# Nanobody variants against an archaeal HPF/RaiA protein

The target was an HPF/RaiA family ribosome-associated protein from Archaea.

Target sequence: MSGGTPKTKPEHIQFVGVSELSPEDQESVSKITTEHYDKIKRSVHNLTNLTVHVKTYQQDGNRKKYSMHVRVDTPTKQQFVSTNSDDWELPKALHKAFEDIMNQIHHKLHTDVSRPS

Starting nanobody, numbered sequentially along the chain: QLQLVETGGGLVKPGGSLRLSCVVSGKTSRFLYMAWVRQAPGKELEWVSSIKWNSDTTYYEDSVKGRFTISTDNAKNTLYLQMSSLKPEDTAVYYCARSLMPRGYYKDNFLHWGQGTQVTVSS

Structure prediction before any mutation:
């Protein structure tokens, strides 16, 4: 912590590329991200930012494919980054990205020889 | 298409009260947040308060807690901000906005904006 401690910071979740999505997909992004944010926060004990970037690609005319780039930043400058989580269904792509993040966090904790409590 | 229209701003003396209204028209998701965001002249946007649409779940920036109350009226599709104990520091253009998150740190998390209503707190 840098000098004086500020009061508890609100949730730091940033979305990129979400304003162009349908209202239903925007709702899915918000709900799924919020649910996973709580899980991530518990696993890393503290985080400074969660960024969710939704990339939308139009393929075969009207069919859209979604690619997710999710990044978790921690106060100790640790980062967890998931890329190339693609799917034709946005919720499925987003769940894949968060599962990738959780797998990375789990492996980091296991390999650091520290036993988290 | 979603439209947000704010009303209720005005000139008020310190210690006074105002109620802002934001009428929501168009198609919207009931599971996202509605927010009040303000901008004083020459300052950056400042998140003020949020509410989960048609819910009792509310959030406030610390400097307005106890003085401001956010609420909705589902029958009128209207968002309110009841402001009391107003201070000169509360002078700003107040916007209602649709938000992806319960609290606002990033302007990109706000999807749709109203035109704003001016609140001026002065002697």
């Amino acid at each position: 912590m840098s000098g004086g401690t500020p009061k508890t910071k609100p949730e730091h979740i940033q979305f990129v590329g979400v304003s162009e999505l349908s209202p239903e997909d925007q709702e899915s992004v918000s709900k799924i991200t919020t649910e996973h944010y709580d899980k991530i926060k518990r696993s890393v004990h503290n985080l400074t930012n969660l960024t969710v970037h939704v990339k939308t690609y139009q393929q075969d005319g009207n069919r859209k494919k979604y690619s997710m780039h999710v990044r978790v930043d921690t106060p100790t400058k640790q980062q967890f980054v998931s890329t190339n989580s693609d799917d034709w269904e946005l919720p499925k792509a987003l769940h894949k990205a968060f599962e990738d993040i959780m797998n990375q966090i789990h492996h980091k904790l296991h390999t650091d020889v520290s036993r988290p409590s | 298409q979603l439209q947000l229209v704010e009303t209720g701003g005005g000139l008020v003396k310190p210690g006074g009260s105002l109620r802002l209204s934001c009428v929501v028209s168009g198609k919207t998701s009931r599971f996202l947040y509605m927010a009040w965001v303000r901008q004083a002249p020459g300052k950056e946007l400042e998140w003020v308060s949020s509410i989960k649409w048609n819910s009792d779940t509310t959030y406030y920036e610390d400097s307005v807690k106890g003085r401001f109350t956010i609420s909705t009226d589902n029958a009128k599709n209207t968002l309110y901000l009841q402001m009391s104990s107003l201070k000169p520091e509360d002078t700003a253009v107040y916007y209602c906005a649709r938000s992806l998150m319960p609290r606002g740190y990033y302007k990109d998390n706000f999807l749709h904006w109203g035109q704003g209503t001016q609140v001026t707190v002065s002697s």

All structures and binding outcomes here were predicted by a model, and none was measured.

## Trial 1: L100->F + Y106->T

In the starting design, the first template, CDR3 residue L100 lay against target F15, V18 and Q26, with its backbone hydrogen-bonded to S30. Binder Y106 covered target H12, I13 and Q14 and hydrogen-bonded to N49.

Computed binding went down. The model could not place the variant reliably, and the loss could not be assigned to either mutation.

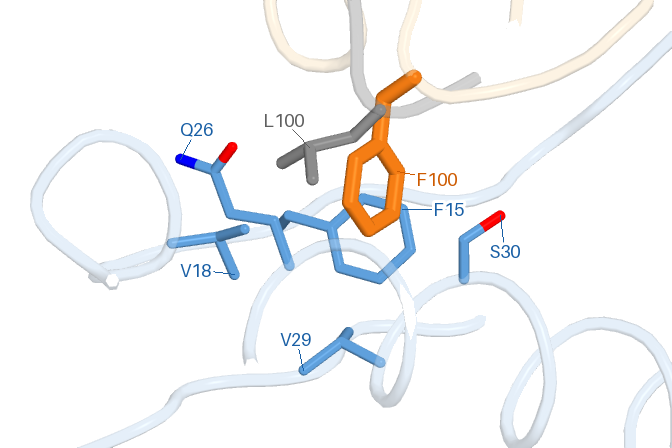
L100->F beside target F15, V18, Q26 and S30, with the old side chain gray, the new one orange and target residues blue. Dashes in these pictures mark polar contacts in a single prediction; the text goes by what most predictions agree on, which may be fewer bonds.

## Trial 2: F31->L + L111->W

F31 in CDR1 had no consistent target partner, while L111 in CDR3 rested on target S19 and Q26.

The pair underperformed in silico and gave no dependable pose. Tryptophan may have been too bulky for the leucine's site, though an effect of F31->L could not be excluded.

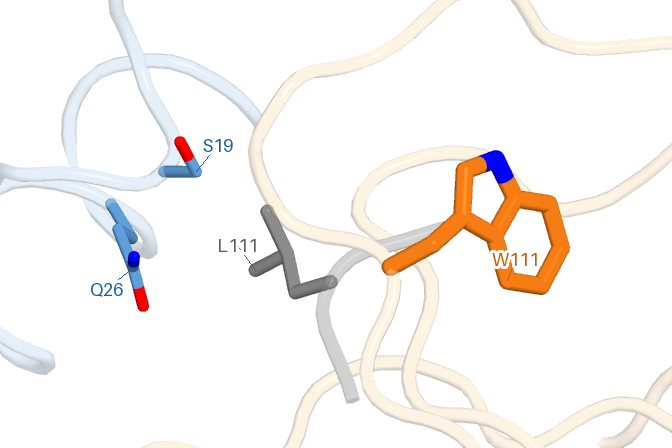
L111->W overlaid on the template's pose, near target S19 and Q26.

## Trial 3: R103->F + L111->E

CDR3 residue R103 touched target P10, and binder L111 met target S19 and Q26.

This variant was expected to be a weaker binder, and its placement was uncertain. Losing the arginine's positive charge or putting a carboxylate at a packing position could each have been costly.

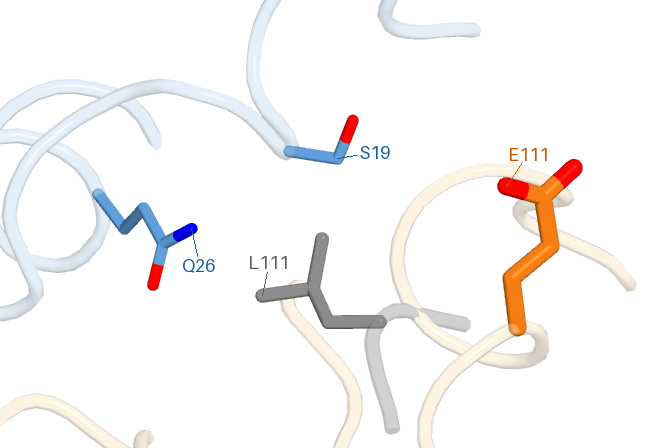
L111->E overlaid on the template's pose, near target S19 and Q26.

## Trial 4: L100->I

Binder L100, which contacted target F15, V18 and Q26, was exchanged for its β-branched isomer.

Computed binding went up sharply, and the variant became the template. I100 kept target F15, V18 and the backbone hydrogen bond to S30, and now packed against S30 instead of Q26. The shifted branch may have fitted better in this version of the loop, although the small contact change hardly explained so large a gain.

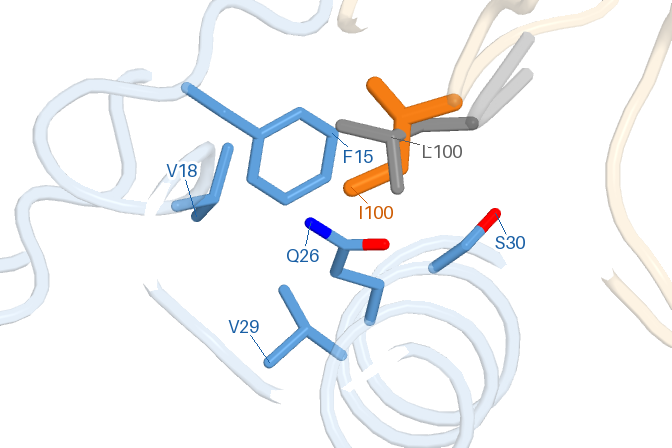
L100->I among target F15, V18, Q26, V29 and S30.

## Trial 5: R98->Y + Y105->G

In CDR3, R98 hydrogen-bonded to target Q26, and Y105 leaned on target P10 and H12.

The variant underperformed badly in silico, with no reliable complex. Glycine removed a packing surface and may have loosened the loop, while tyrosine may not have replaced the arginine's hydrogen bond.

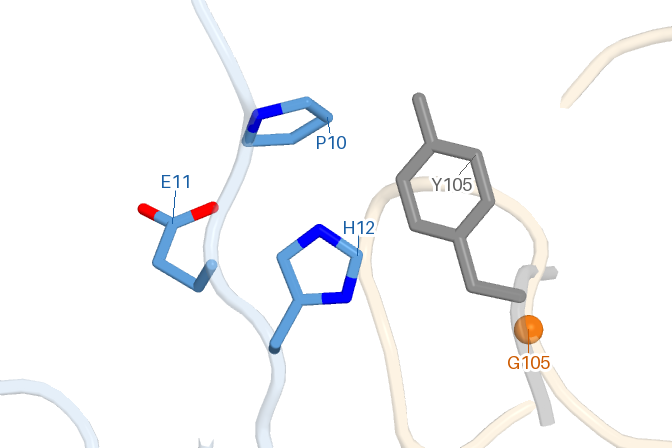
Y105->G overlaid on the template's pose, near target P10, E11 and H12.

## Trial 6: I100->L + M101->V

Binder I100 sat against target F15, V18 and S30, and its neighbour M101 against target I13 and F15.

Computed binding was essentially unchanged, so the template stayed. The pose shifted, with L100 meeting target F15, Q26 and S30, and V101 meeting target I13, F15 and T34. Binder P102 and R103 reached target E11, while binder L32 left target E27. Because L100 with M101 had fared much worse in the starting design, valine appeared to compensate, perhaps by reseating the loop.

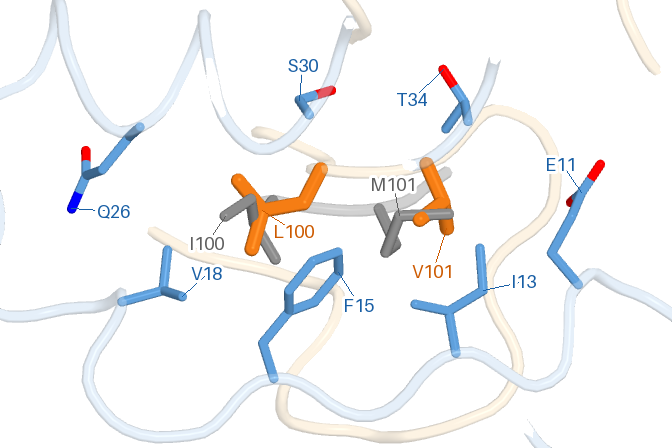
I100->L + M101->V with target I13, F15, V18, Q26, S30 and T34.

## Trial 7: Y105->F + Y106->N

Binder Y105 contacted target P10 and H12. Binder Y106 lay along the target strand from H12 to Q14 and hydrogen-bonded to N49.

Computed binding fell steeply, and no trustworthy pose emerged. Phenylalanine removed only a hydroxyl whereas asparagine removed a ring, making position 106 the likelier cause, though the two were not separated.

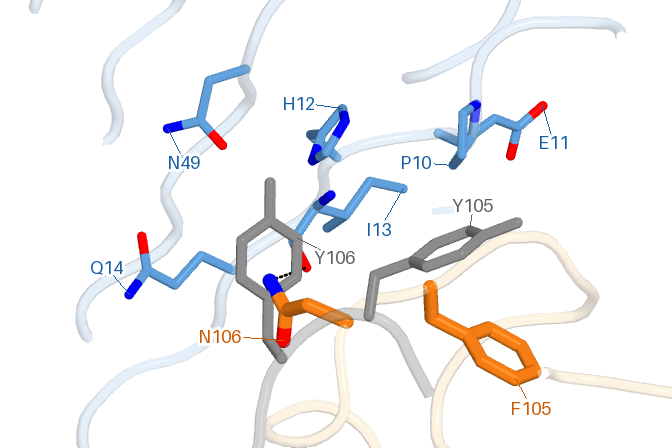
Y105->F + Y106->N with target P10 through Q14 and N49.

## Trial 8: Y105->I

The ring of binder Y105, resting on target P10 and H12, was replaced by a shorter aliphatic group.

The result was expected to be a weaker binder. I105 held target P10 but lost H12, and the pose moved. Binder I100 gained target V29, binder P102 gained target E11, and binder R103 hydrogen-bonded to the target K9 backbone. These additions apparently did not offset the lost ring packing or the shift.

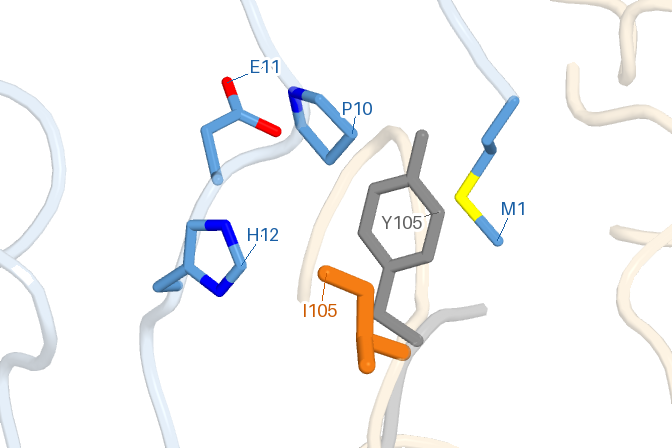
Y105->I near target P10, E11 and H12.

## Trial 9: Y106->H + N109->L

Both CDR3 residues engaged the same target strand. Y106 covered target H12 to Q14 and also bonded to N49, while N109 hydrogen-bonded to the backbone of target I13 and F15.

In silico, the pair underperformed by a wide margin and could not be placed with confidence. Leucine's side chain cannot form hydrogen bonds and histidine has less reach than tyrosine, so either could have weakened the hold on the strand.

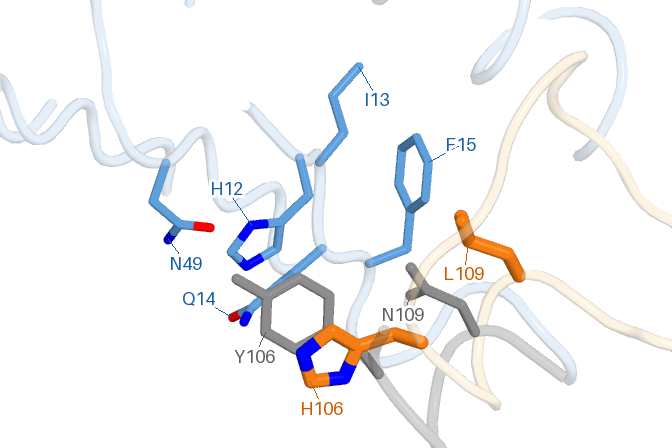
Y106->H + N109->L with target H12 through F15 and N49.

## Trial 10: M101->F

Binder M101 nestled against the hydrophobic target residues I13 and F15.

Computed binding dropped far below the template's, leaving no credible pose to inspect. A rigid aromatic ring probably did not fit a space that had accepted flexible methionine and small valine.

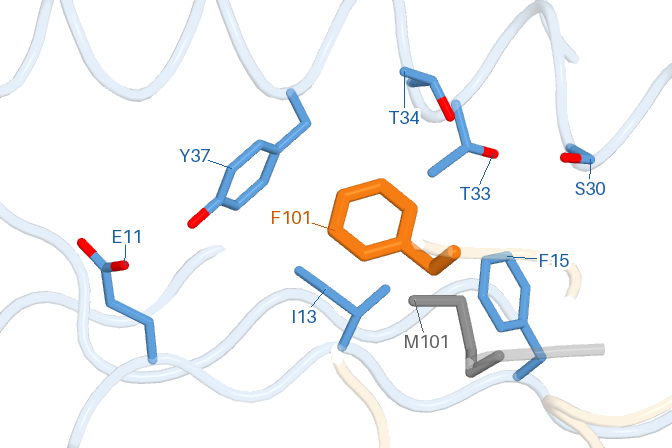
M101->F among target I13, F15, T33, T34 and Y37.

## Trial 11: Y106->D

Binder Y106, the partner of target H12, I13, Q14 and N49, was mutated alone.

The variant was expected to be a much weaker binder, and its binding mode was unresolved. A short, charged side chain presumably could not cover the strand as tyrosine had, consistent with the losses in the pairs containing threonine, asparagine or histidine here.

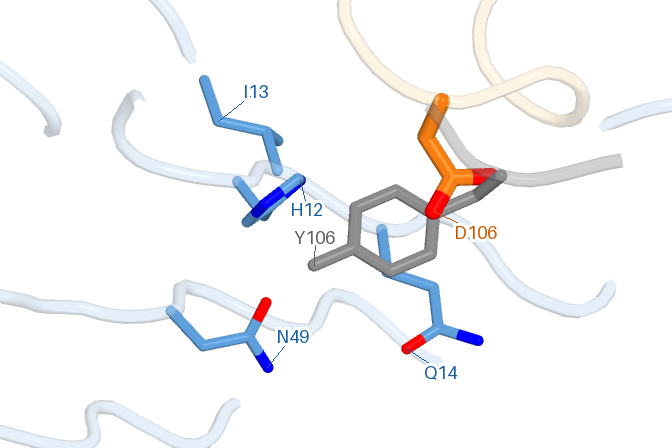
Y106->D beside target H12, I13, Q14 and N49.

## Trial 12: I100->L + Y105->I

Binder I100 touched target F15, V18 and S30, and binder Y105 touched target P10 and H12.

The pair outperformed the template in silico and replaced it. L100 kept target F15, V18 and the backbone bond to S30, while I105 reached both target P10 and H12. Binder M101 gained target E11, T33 and T34. Hydrogen bonds from binder Y106 to target N49 and from binder N109 to the target F15 backbone were lost.

Each mutation alone was unfavourable relative to the previous template, as trials 4 and 8 showed. The positions therefore seemed coupled, perhaps jointly letting M101 settle against the target helix.

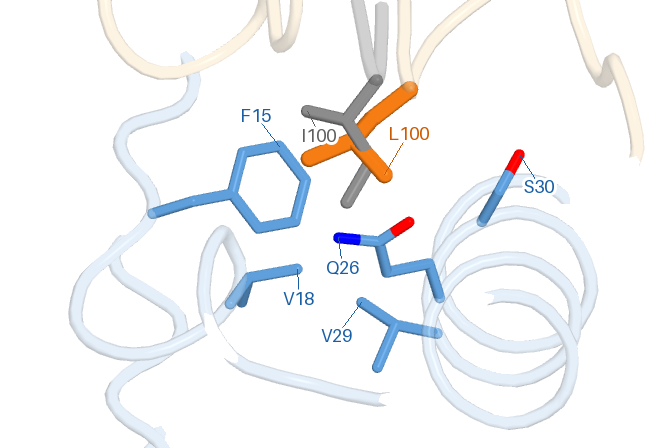
I100->L among target F15, V18, Q26, V29 and S30.

## Trial 13: R103->H

In this template, binder R103 packed along target K7, P10 and E11 and formed salt bridges with E11 and D38. Its backbone also hydrogen-bonded to target E11.

Computed binding went down heavily, and the model found no convincing arrangement. Histidine, shorter and mostly neutral, was unlikely to bridge those acidic residues.

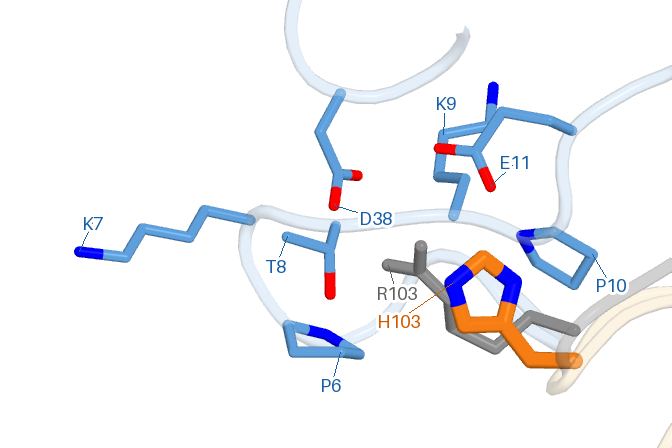
R103->H with target P6 through E11 and D38.

## Trial 14: F31->K + D108->S

Binder F31 made no lasting target contact. D108 in CDR3 touched target Q14 and F15 and hydrogen-bonded to the F15 backbone.

The variant was expected to be a stronger binder, and both mutations entered the template. S108 kept the packing and hydrogen bond at target F15 but left Q14. Binder K31 and S29 now met target E27, S29 with a hydrogen bond, while binder L32 lost target S30. Both a lysine near acidic E27 and the removal of a carboxylate beside the strand were plausible contributors.

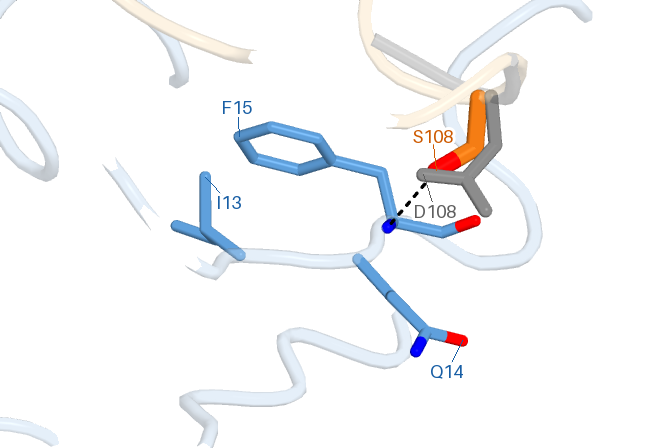
D108->S beside target I13, Q14 and F15.

## Trial 15: R103->G

Binder R103 retained its contacts along the target loop and its salt bridges to E11 and D38, and also hydrogen-bonded to the target K9 backbone.

Glycine underperformed severely in silico. G103 had no stable partner, and binder M101 lost target E11, T33 and T34. Binder N109 regained bonds to the backbone of target I13 and F15, without making up the loss. The arginine appeared both to supply charge pairing and to hold neighbouring residues in place.

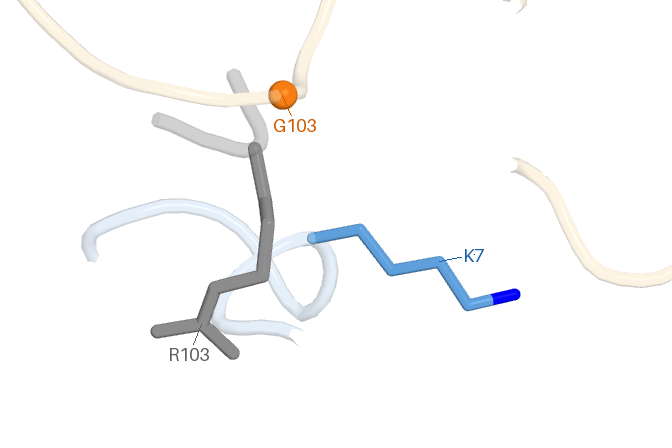
R103->G near target K7, with the old binder overlaid on the new pose.

## Trial 16: S108->D

Binder S108, which touched target F15 and hydrogen-bonded to its backbone, was returned to aspartate with binder K31 left in place.

Computed binding went down markedly. D108 kept those interactions and added target Q14, so the contacts did not explain the loss; partly burying a charge may have been the cost. This pointed to serine as the main source of the gain in trial 14.

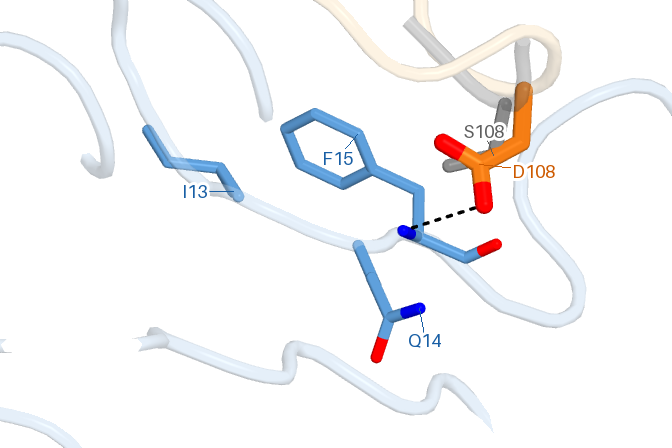
S108->D beside target I13, Q14 and F15.

## Trial 17: T58->A

T58 in CDR2 only grazed target P6.

The variant performed on a par with the template in silico and was not carried forward. A58 made no persistent contact. Target T8 gained packing from binder R103 and lost a hydrogen bond from binder D62. Position 58 seemed too peripheral to matter much.

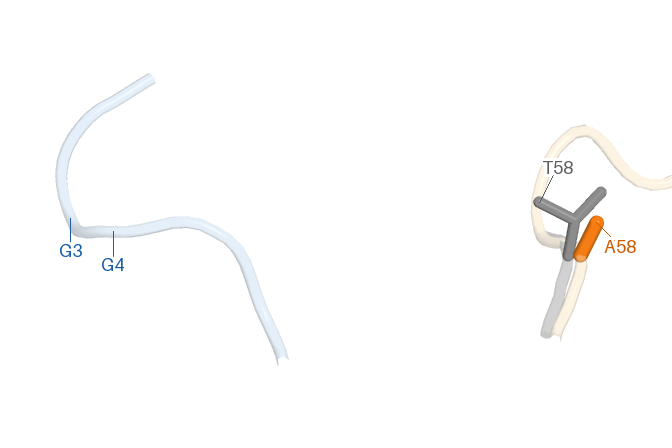
T58->A with target G3 and G4.

## Final design and what the target wants

The best design came from trial 14 and differed from the start by F31->K + Y105->I + D108->S. It was expected to be a far stronger binder than the start, and its interface was predicted with confidence.

Final sequence: QLQLVETGGGLVKPGGSLRLSCVVSGKTSRKLYMAWVRQAPGKELEWVSSIKWNSDTTYYEDSVKGRFTISTDNAKNTLYLQMSSLKPEDTAVYYCARSLMPRGIYKSNFLHWGQGTQVTVSS

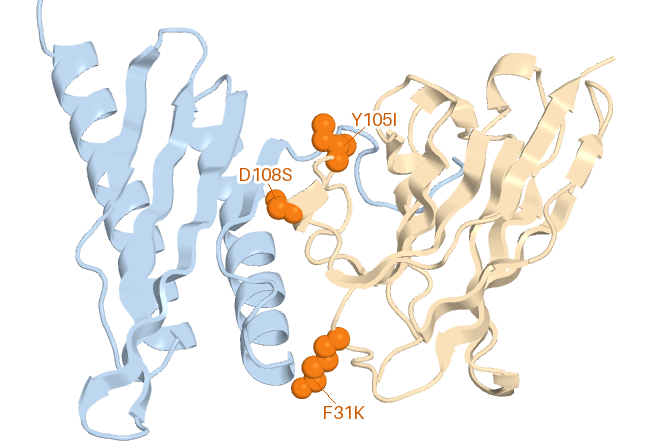
The final complex, with the target pale blue, the binder pale orange and side chains that differ from the start as orange spheres.

The predictions favored an interface carried by CDR3. Binder position 103 called for arginine, long and positive, to pair with target E11 and D38, and position 106 for tyrosine across target H12 to Q14. Around target F15, aliphatic side chains suited binder positions 100 and 101. Leucine at 100 did best with isoleucine at 105, which met target P10, so these positions were best judged together. Small, neutral serine was preferred at binder 108, beside the target F15 backbone. At the edges, CDR1 met target E27, and binder L111 met target S19 and Q26.

The predictions disfavored replacing binder R103 or Y106, or placing phenylalanine at 101 or aspartate at 108. Phenylalanine at 100, glycine at 105, and tryptophan or glutamate at 111 also looked unfavourable, though each was tested only alongside another mutation.